A helical minibinder against PatD

The target is the heterocyst frequency control protein PatD from Cyanophyceae, possibly a single domain of it.

Target sequence: MLSNFHYQSYQEFAAILDELQANANSAQLDVAQLRRVFEQAQQLFRQQIVTMDTSDLAPSIASRVHSYHTEIDKQLRLLGVDVSFLQAARQPATIAARKAQICTRIQTLINYCQVLLEVGE

Starting design, an 85-residue minibinder: SDEEKKKRKEIRKAAKIYAKALENGENPFVEPFITFALKKANKDDDELHDMLEELHNLVEKLLNGDEEAKEKIIKQLKRIIKYLE

Folding the sequences together gives this model.
């Protein structure tokens, strides 16, 4: 069973991911704002989620939680590079393709976070 | 320009460090190199950007458990080093 602090951390992460998705889907894409919101998501993950104490959880639940934390870390690292490619892109077709890739990866992160929230029930 | 030549040297030096680390059995995170190189690269250098994109794809494969991607990452870093000579 997850603590109230753990549950609140996942809720905060989900909120930042929703903001990130809204920025990525904006018709007037602001890449600098997208980068700032991404950095907020990454900071929260590193400061509040990676550091979670799972020692009181049943081993199967702790293993599942750690697996999702590992997958989230992977996706955040790759997303950071995706945003860097978007910042460097000049051609409309390249920008559109990068935006679509970013949106897909954000949705994956949202789905992982939703699973973690359901574990906490 | 002299500034562009300096930036190319900086990218090339970083690529050599990462390639050597991987060859020596170390497993550094390559993502910081890609971000660094994208910041330094001439925006019009489409070939370098394509090489960095292939490197990003290989890093994703490695993170997903494709251990053969490590050798391909080393080869791609060496292609980038040669290109920047």
């Amino acid at each position: 069973m997850l603590s109230n602090f753990h549950y609140q951390s996942y809720q905060e992460f989900a909120a930042i991911l929703d903001e990130l998705q809204a920025n990525a889907n904006s018709a007037q894409l602001d890449v600098a704002q997208l980068r700032r919101v991404f950095e907020q998501a990454q900071q929260l993950f590193r400061q509040q989620i990676v550091t979670m104490d799972t020692s009181d959880l049943a081993p199967s639940i702790a293993s599942r939680v750690h697996s999702y934390h590992t997958e989230i870390d992977k996706q955040l690292r790759l997303l950071g590079v995706d945003v860097s490619f978007l910042q460097a892109a000049r051609q409309p077709a390249t920008i559109a393709a990068r935006k679509a890739q970013i949106c897909t990866r954000i949705q994956t992160l949202i789905n992982y976070c939703q699973v973690l929230l359901e574990v906490g029930e | 320009s002299d500034e562009e030549k300096k930036k190319r040297k900086e990218i090339r030096k970083a690529a050599k460090i990462y390639a050597k680390a991987l060859e020596n059995g170390e497993n550094p995170f390559v993502e910081p190199f890609i971000t660094f190189a994208l910041k330094k690269a001439n925006k019009d250098d489409d070939e370098l950007h394509d090489m960095l994109e292939e490197l990003h794809n290989l890093v994703e494969k490695l993170l997903n458990g494709d251990e053969e991607a490590k050798e391909k990452i080393i080869k791609q870093l060496k292609r980038i080093i040669k290109y920047l000579e």

All structures here are predicted, and every verdict on binding is computed from them rather than measured.

The starting design lays its second and third helices against a mostly helical face of PatD. From the second helix, binder E31, I34, T35 and L38 cover target R77, V81, S84 and F85, while F29 in the preceding loop also rests on R77. Binder K43, D44 and D46 gather around R90 in a target loop. From the third helix, binder L52, E53 and H56 meet target F85, and H56, E60 and L63 meet target L78. Polar links flank this nonpolar patch, joining binder E53 to target R98, H56 to D82, and E60 to R105. Each design below makes substitutions in the incumbent, the best binder up to that point.

1. H49Y replaces a third-helix histidine that only grazes target F85 and A88. The modelled interaction gets stronger, and this design becomes the incumbent. The tyrosine settles against A88, probably because its longer side chain spans a gap that histidine leaves open.

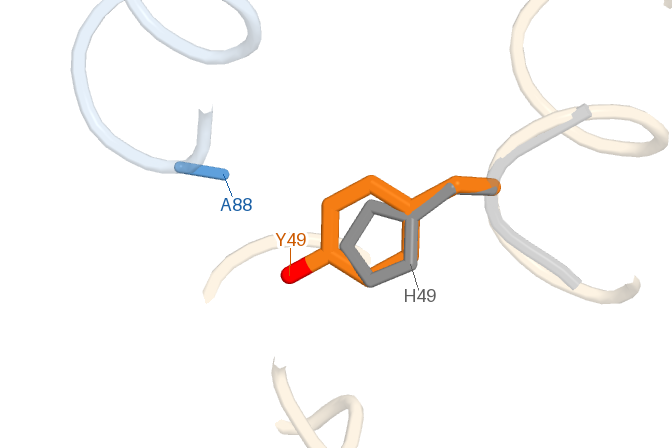
H49Y beside target A88, with the old side chain gray, the new one orange and the target's residues blue. Each close-up shows one of several predicted models, with close polar atoms joined by dashes; some don't hold up in repeat predictions, and the text doesn't count them.

2. E60L changes a third-helix glutamate that lies against target L78 and forms a salt bridge with R105. The substitution is predicted to be severely damaging. Leucine makes scant contact with either residue, and binder T35 loses its hydrogen bond to target S84. A plausible cost is leaving a poorly packed hydrocarbon beside a charged arginine.

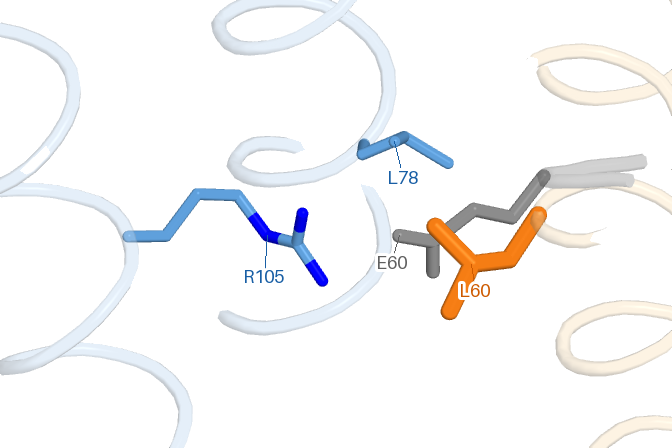
E60L with target L78 and R105.

3. E31D and T35L alter the second helix, where the glutamate leans on target R77 and V81 and the threonine hydrogen-bonds to S84. The pair is predicted to be advantageous and is carried forward. The shorter aspartate forms a salt bridge with R77 and the leucine covers V81, although binder I34 parts from target F85. Matching charge with charge and hydrocarbon with hydrocarbon may explain the gain, but this design cannot divide the credit.

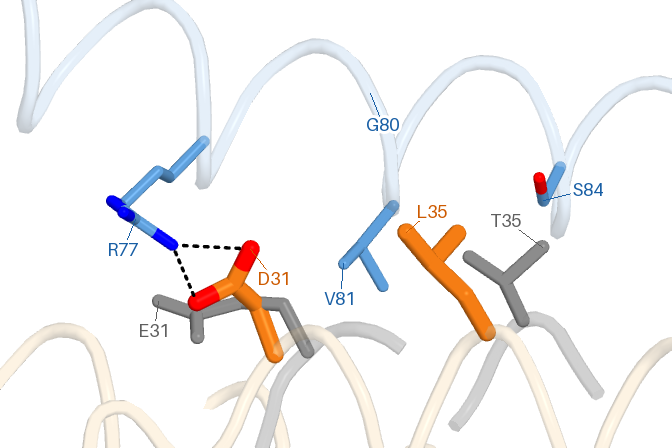
E31D and T35L with target R77, G80, V81 and S84.

4. D31N and E60I remove two acids, one paired with target R77, the other paired with R105 and touching L78. The modelled interaction gets much weaker. Asparagine hydrogen-bonds to the R77 backbone and touches V81, and isoleucine stays on L78, but both salt bridges disappear, as does a backbone hydrogen bond from binder L63 to target K74. Either substitution could be responsible.

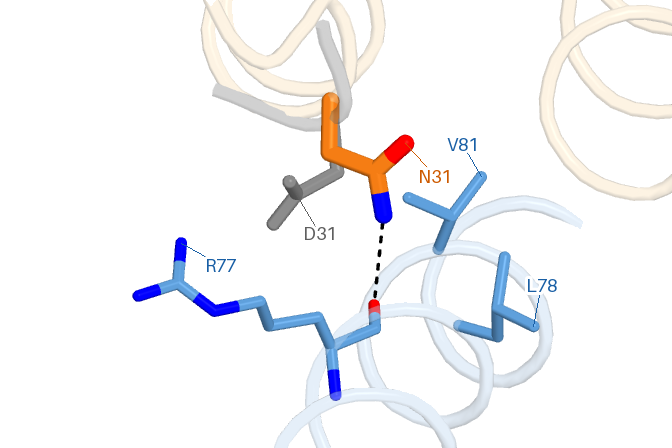
D31N with target R77, L78 and V81.

5. H56Y enlarges a third-helix histidine that nestles among target L78, V81 and F85 and hydrogen-bonds to D82. The prediction is a far weaker interaction. Yet tyrosine keeps all those partners and adds hydrogen bonds to target R105 and the L78 backbone, while binder E53 loses its packing against R98. The contacts do not explain so large a loss; the bigger ring may fit this central site only with strain.

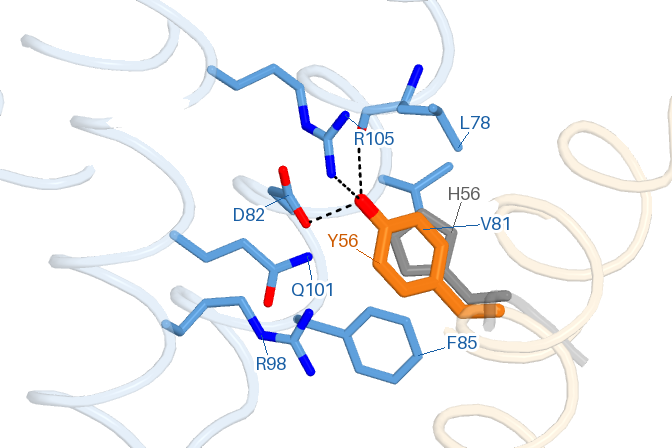
H56Y among target L78, V81, D82, F85 and R105.

6. L35Y puts an aromatic ring in place of the leucine covering target V81. It is predicted to be damaging. The tyrosine leaves V81 for the target's own R35, suggesting that it is too bulky for the spot leucine occupies.

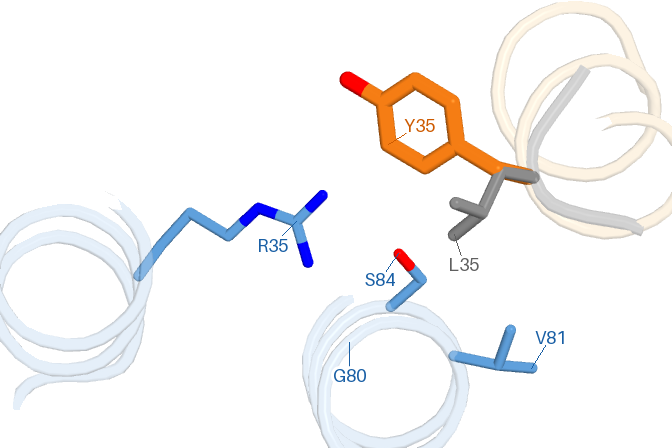
L35Y with target R35, G80, V81 and S84.

7. L35I exchanges the same leucine on target V81 for its isomer. The modelled interaction is essentially unchanged, and the incumbent keeps leucine. Isoleucine contacts target G80 as well as V81, so this site seems to accept either branching pattern in a medium-sized aliphatic side chain.

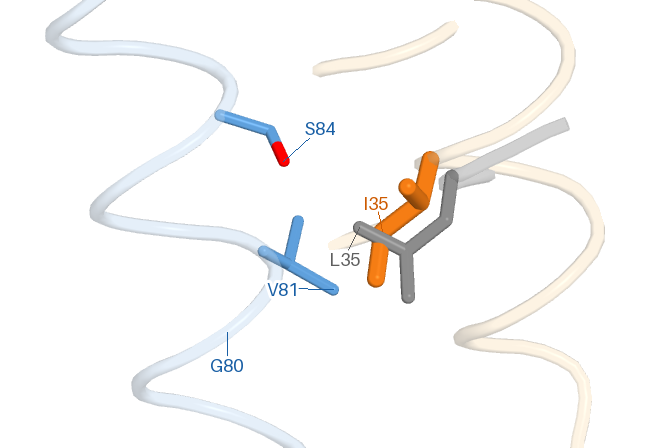
L35I with target G80, V81 and S84.

8. E60S shortens the glutamate that touches target L78 and pairs with R105. The substitution is predicted to be tolerated, though it is not adopted. Serine still touches L78, and binder N64 gains a hydrogen bond to target Q75. The salt bridge thus appears dispensable, and the harm from leucine here more likely reflects its nonpolar bulk.

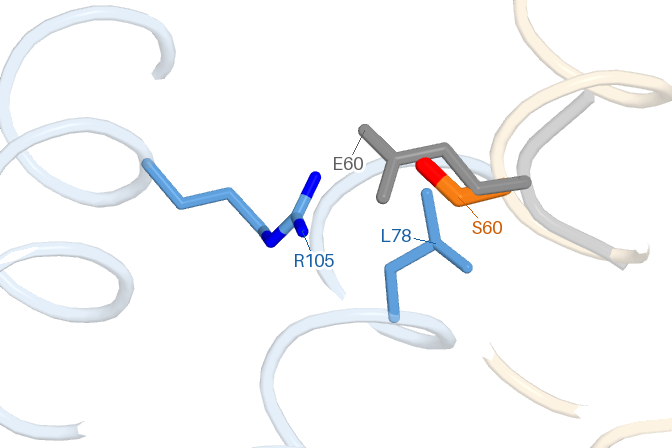
E60S with target L78 and R105.

9. H56G strips away the side chain that contacts target L78, V81, D82 and F85. The modelled interaction weakens. Glycine scarcely reaches V81 and the binder shifts position, with its D31 trading target R77 for target R35 and its L35 leaving V81. The histidine probably helps hold the binder in register, and glycine may also loosen the helix.

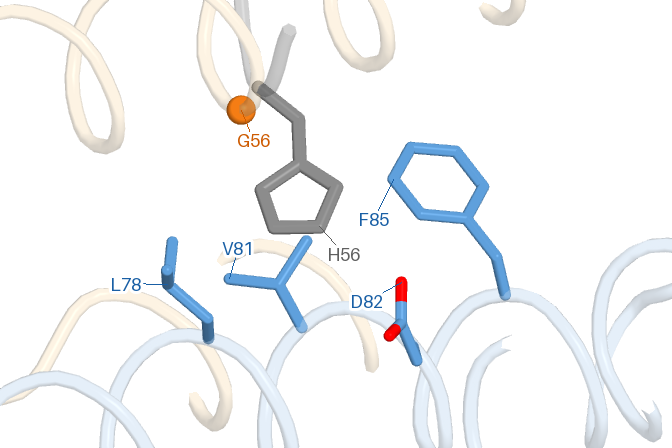
H56G with target L78, V81, D82 and F85.

10. L38A trims a second-helix leucine lying across target S84 and F85. This is predicted to be damaging. Alanine only brushes the two residues, and the lost nonpolar cover is the likely cause.

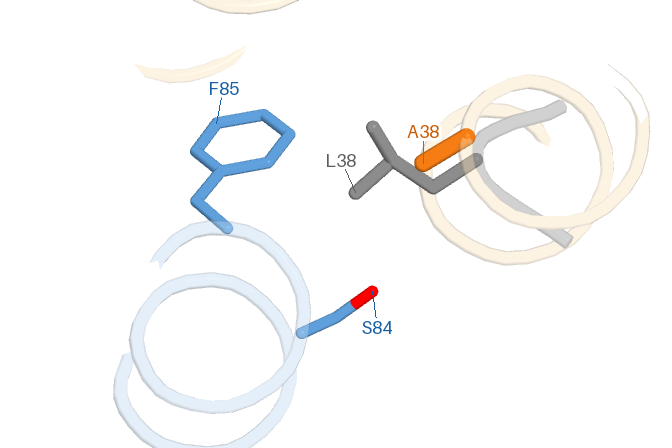
L38A with target S84 and F85.

11. D31E lengthens the aspartate paired with target R77, while K43Q replaces a loop lysine whose backbone hydrogen-bonds to target R90. Together they weaken the modelled interaction. Glutamine preserves the backbone bond, whereas glutamate gives up R77 and rests on V81. The lost salt bridge is the likelier cause, although it is not tested alone.

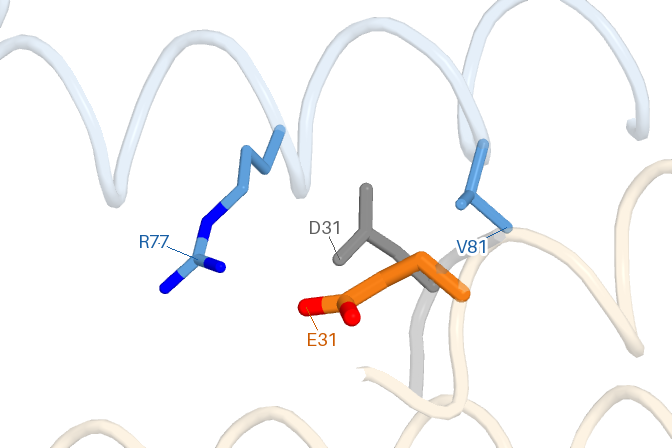
D31E with target R77 and V81.

12. D31E now comes with D44E, lengthening two aspartates that form salt bridges with target R77 and R90 respectively. The combination is predicted to be damaging. Binder E31 again sits on V81 instead of R77, and E44 in the loop hardly meets R90. Conserving charge apparently does not conserve a salt bridge when an extra methylene displaces the carboxylate.

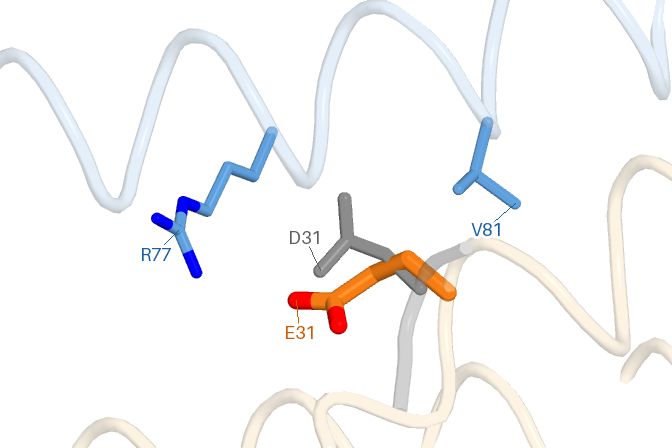
D31E, from the design that includes D44E, with target R77 and V81.

13. K43R and D46E change two partners of target R90, one held by a backbone hydrogen bond and the other by a salt bridge. The modelled interaction holds about level, and the incumbent stands. Arginine lies against target A88 and hydrogen-bonds to its backbone but brings a like charge near R90, while glutamate finds no lasting partner. Binder Y49 gains contact with target F85. Gains may offset losses, or the R90 links may count for little.

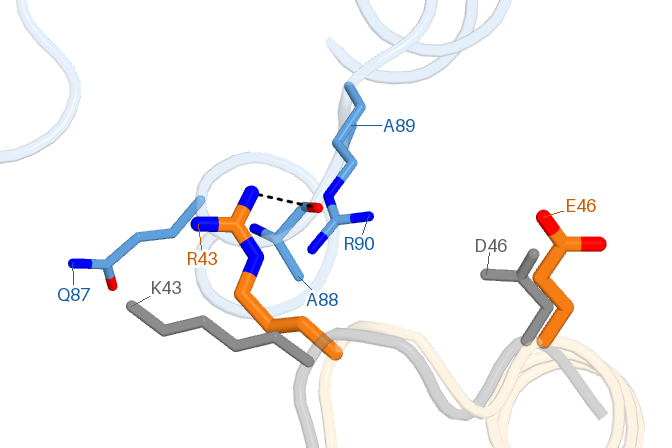
K43R and D46E with target Q87, A88, A89 and R90.

14. E53Y replaces a third-helix glutamate that touches target F85 and R98 and forms a salt bridge with the latter. The substitution is predicted to be advantageous and enters the incumbent. Tyrosine lies against both residues and hydrogen-bonds to R98; its ring probably offers them a broader surface while retaining a polar link. Elsewhere, binder D46 and Y49 gain hydrogen bonds to target Q91 and the F85 backbone respectively, and binder I34 moves from V81 to F85.

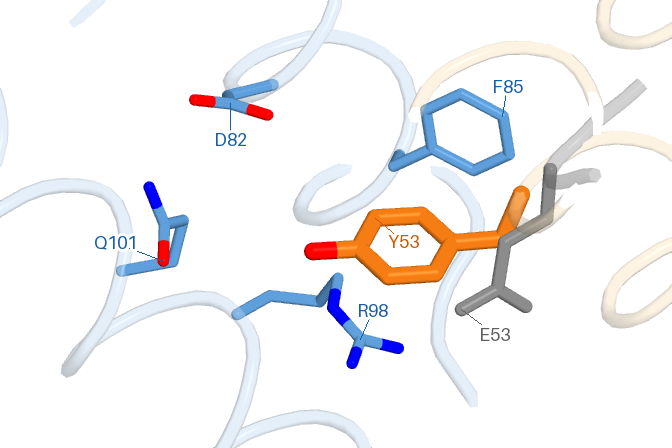
E53Y with target D82, F85, R98 and Q101.

15. Y49L and E60P are made together. The tyrosine by now touches target F85, A88, A89 and T94 and hydrogen-bonds to the F85 backbone, while the glutamate still engages L78 and R105. The modelled interaction gets weaker. Leucine retains only a glancing contact with F85, and proline touches L78 without a salt bridge. Both the lost aromatic contacts and proline's tendency to distort a helix could contribute.

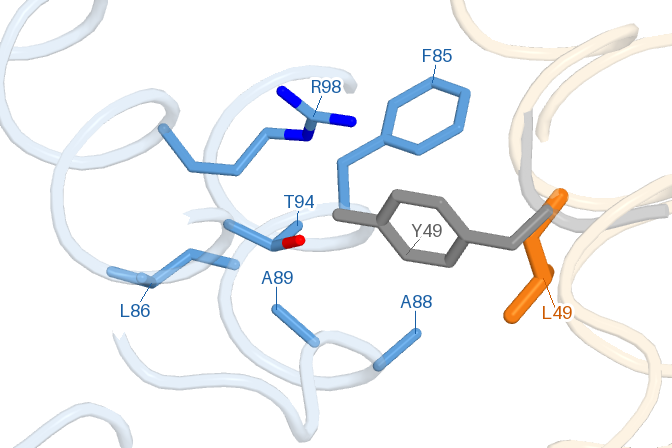
Y49L with target F85, A88, A89 and T94.

16. I34V removes one carbon from a second-helix isoleucine resting on target F85. It is predicted to be tolerated, and the incumbent is retained. Valine still reaches F85, and binder L38 adds a contact with target A88, so the extra carbon seems to matter little.

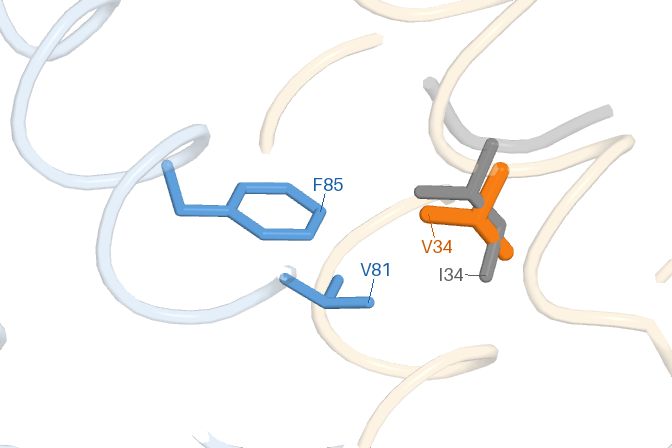
I34V with target V81 and F85.

17. L63F enlarges a third-helix leucine lying against target K74 and L78. The modelled interaction is about as strong as before, so leucine stays. Phenylalanine keeps both contacts, reaches target R77 and makes a backbone hydrogen bond to K74, while binder D46 loses its bond to target Q91. Extra contact at this end of the interface appears to bring no net benefit.

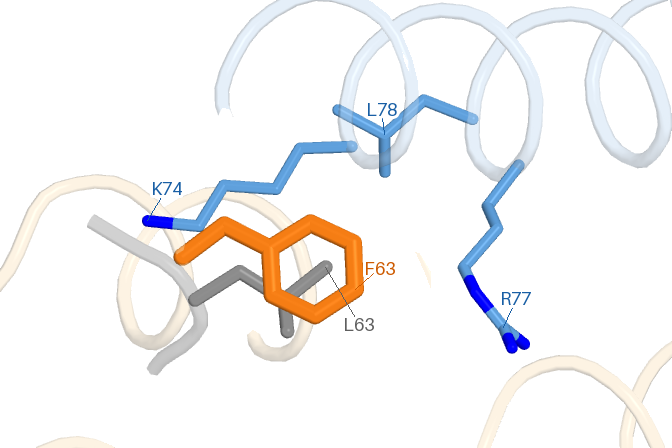
L63F with target K74, R77 and L78.

The best design overall is design 14, carrying E31D, T35L, H49Y and E53Y. Its interface is predicted with confidence, and its modelled interaction is far stronger than that of the starting design.

Final sequence: SDEEKKKRKEIRKAAKIYAKALENGENPFVDPFILFALKKANKDDDELYDMLYELHNLVEKLLNGDEEAKEKIIKQLKRIIKYLE

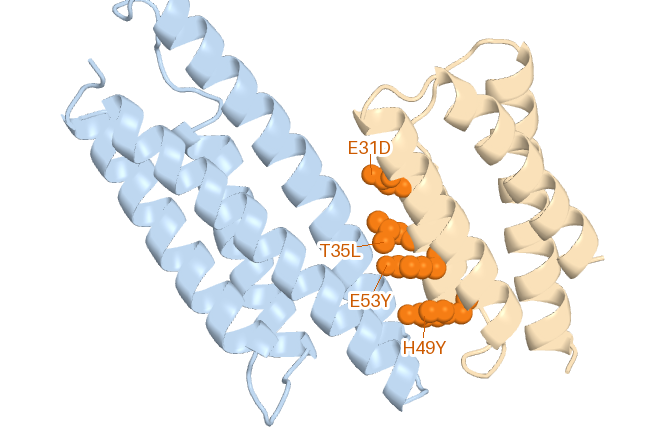
The final complex, with the target pale blue, the binder pale orange and the side chains that differ from the start as orange spheres.

The predictions favor a binder that covers the nonpolar strip of target L78, V81 and F85 and meets its polar neighbors with side chains of suitable reach. At the center they favor histidine at binder position 56, touching all three while bonding to target D82. Around F85 they favor leucine at binder position 38 and tyrosines at 49 and 53, which extend toward target A88 and R98. Near V81 they favor leucine or isoleucine at binder position 35, together with an aspartate at 31 that pairs with target R77.

The models leave room in the binder for valine at 34, serine at 60, phenylalanine at 63, and arginine at 43 combined with glutamate at 46. They disfavor tyrosine or glycine at 56, tyrosine at 35, alanine at 38 and leucine at 60. On the less direct evidence of paired substitutions, they also argue against isoleucine or proline at 60 and against giving up the aspartate at 31.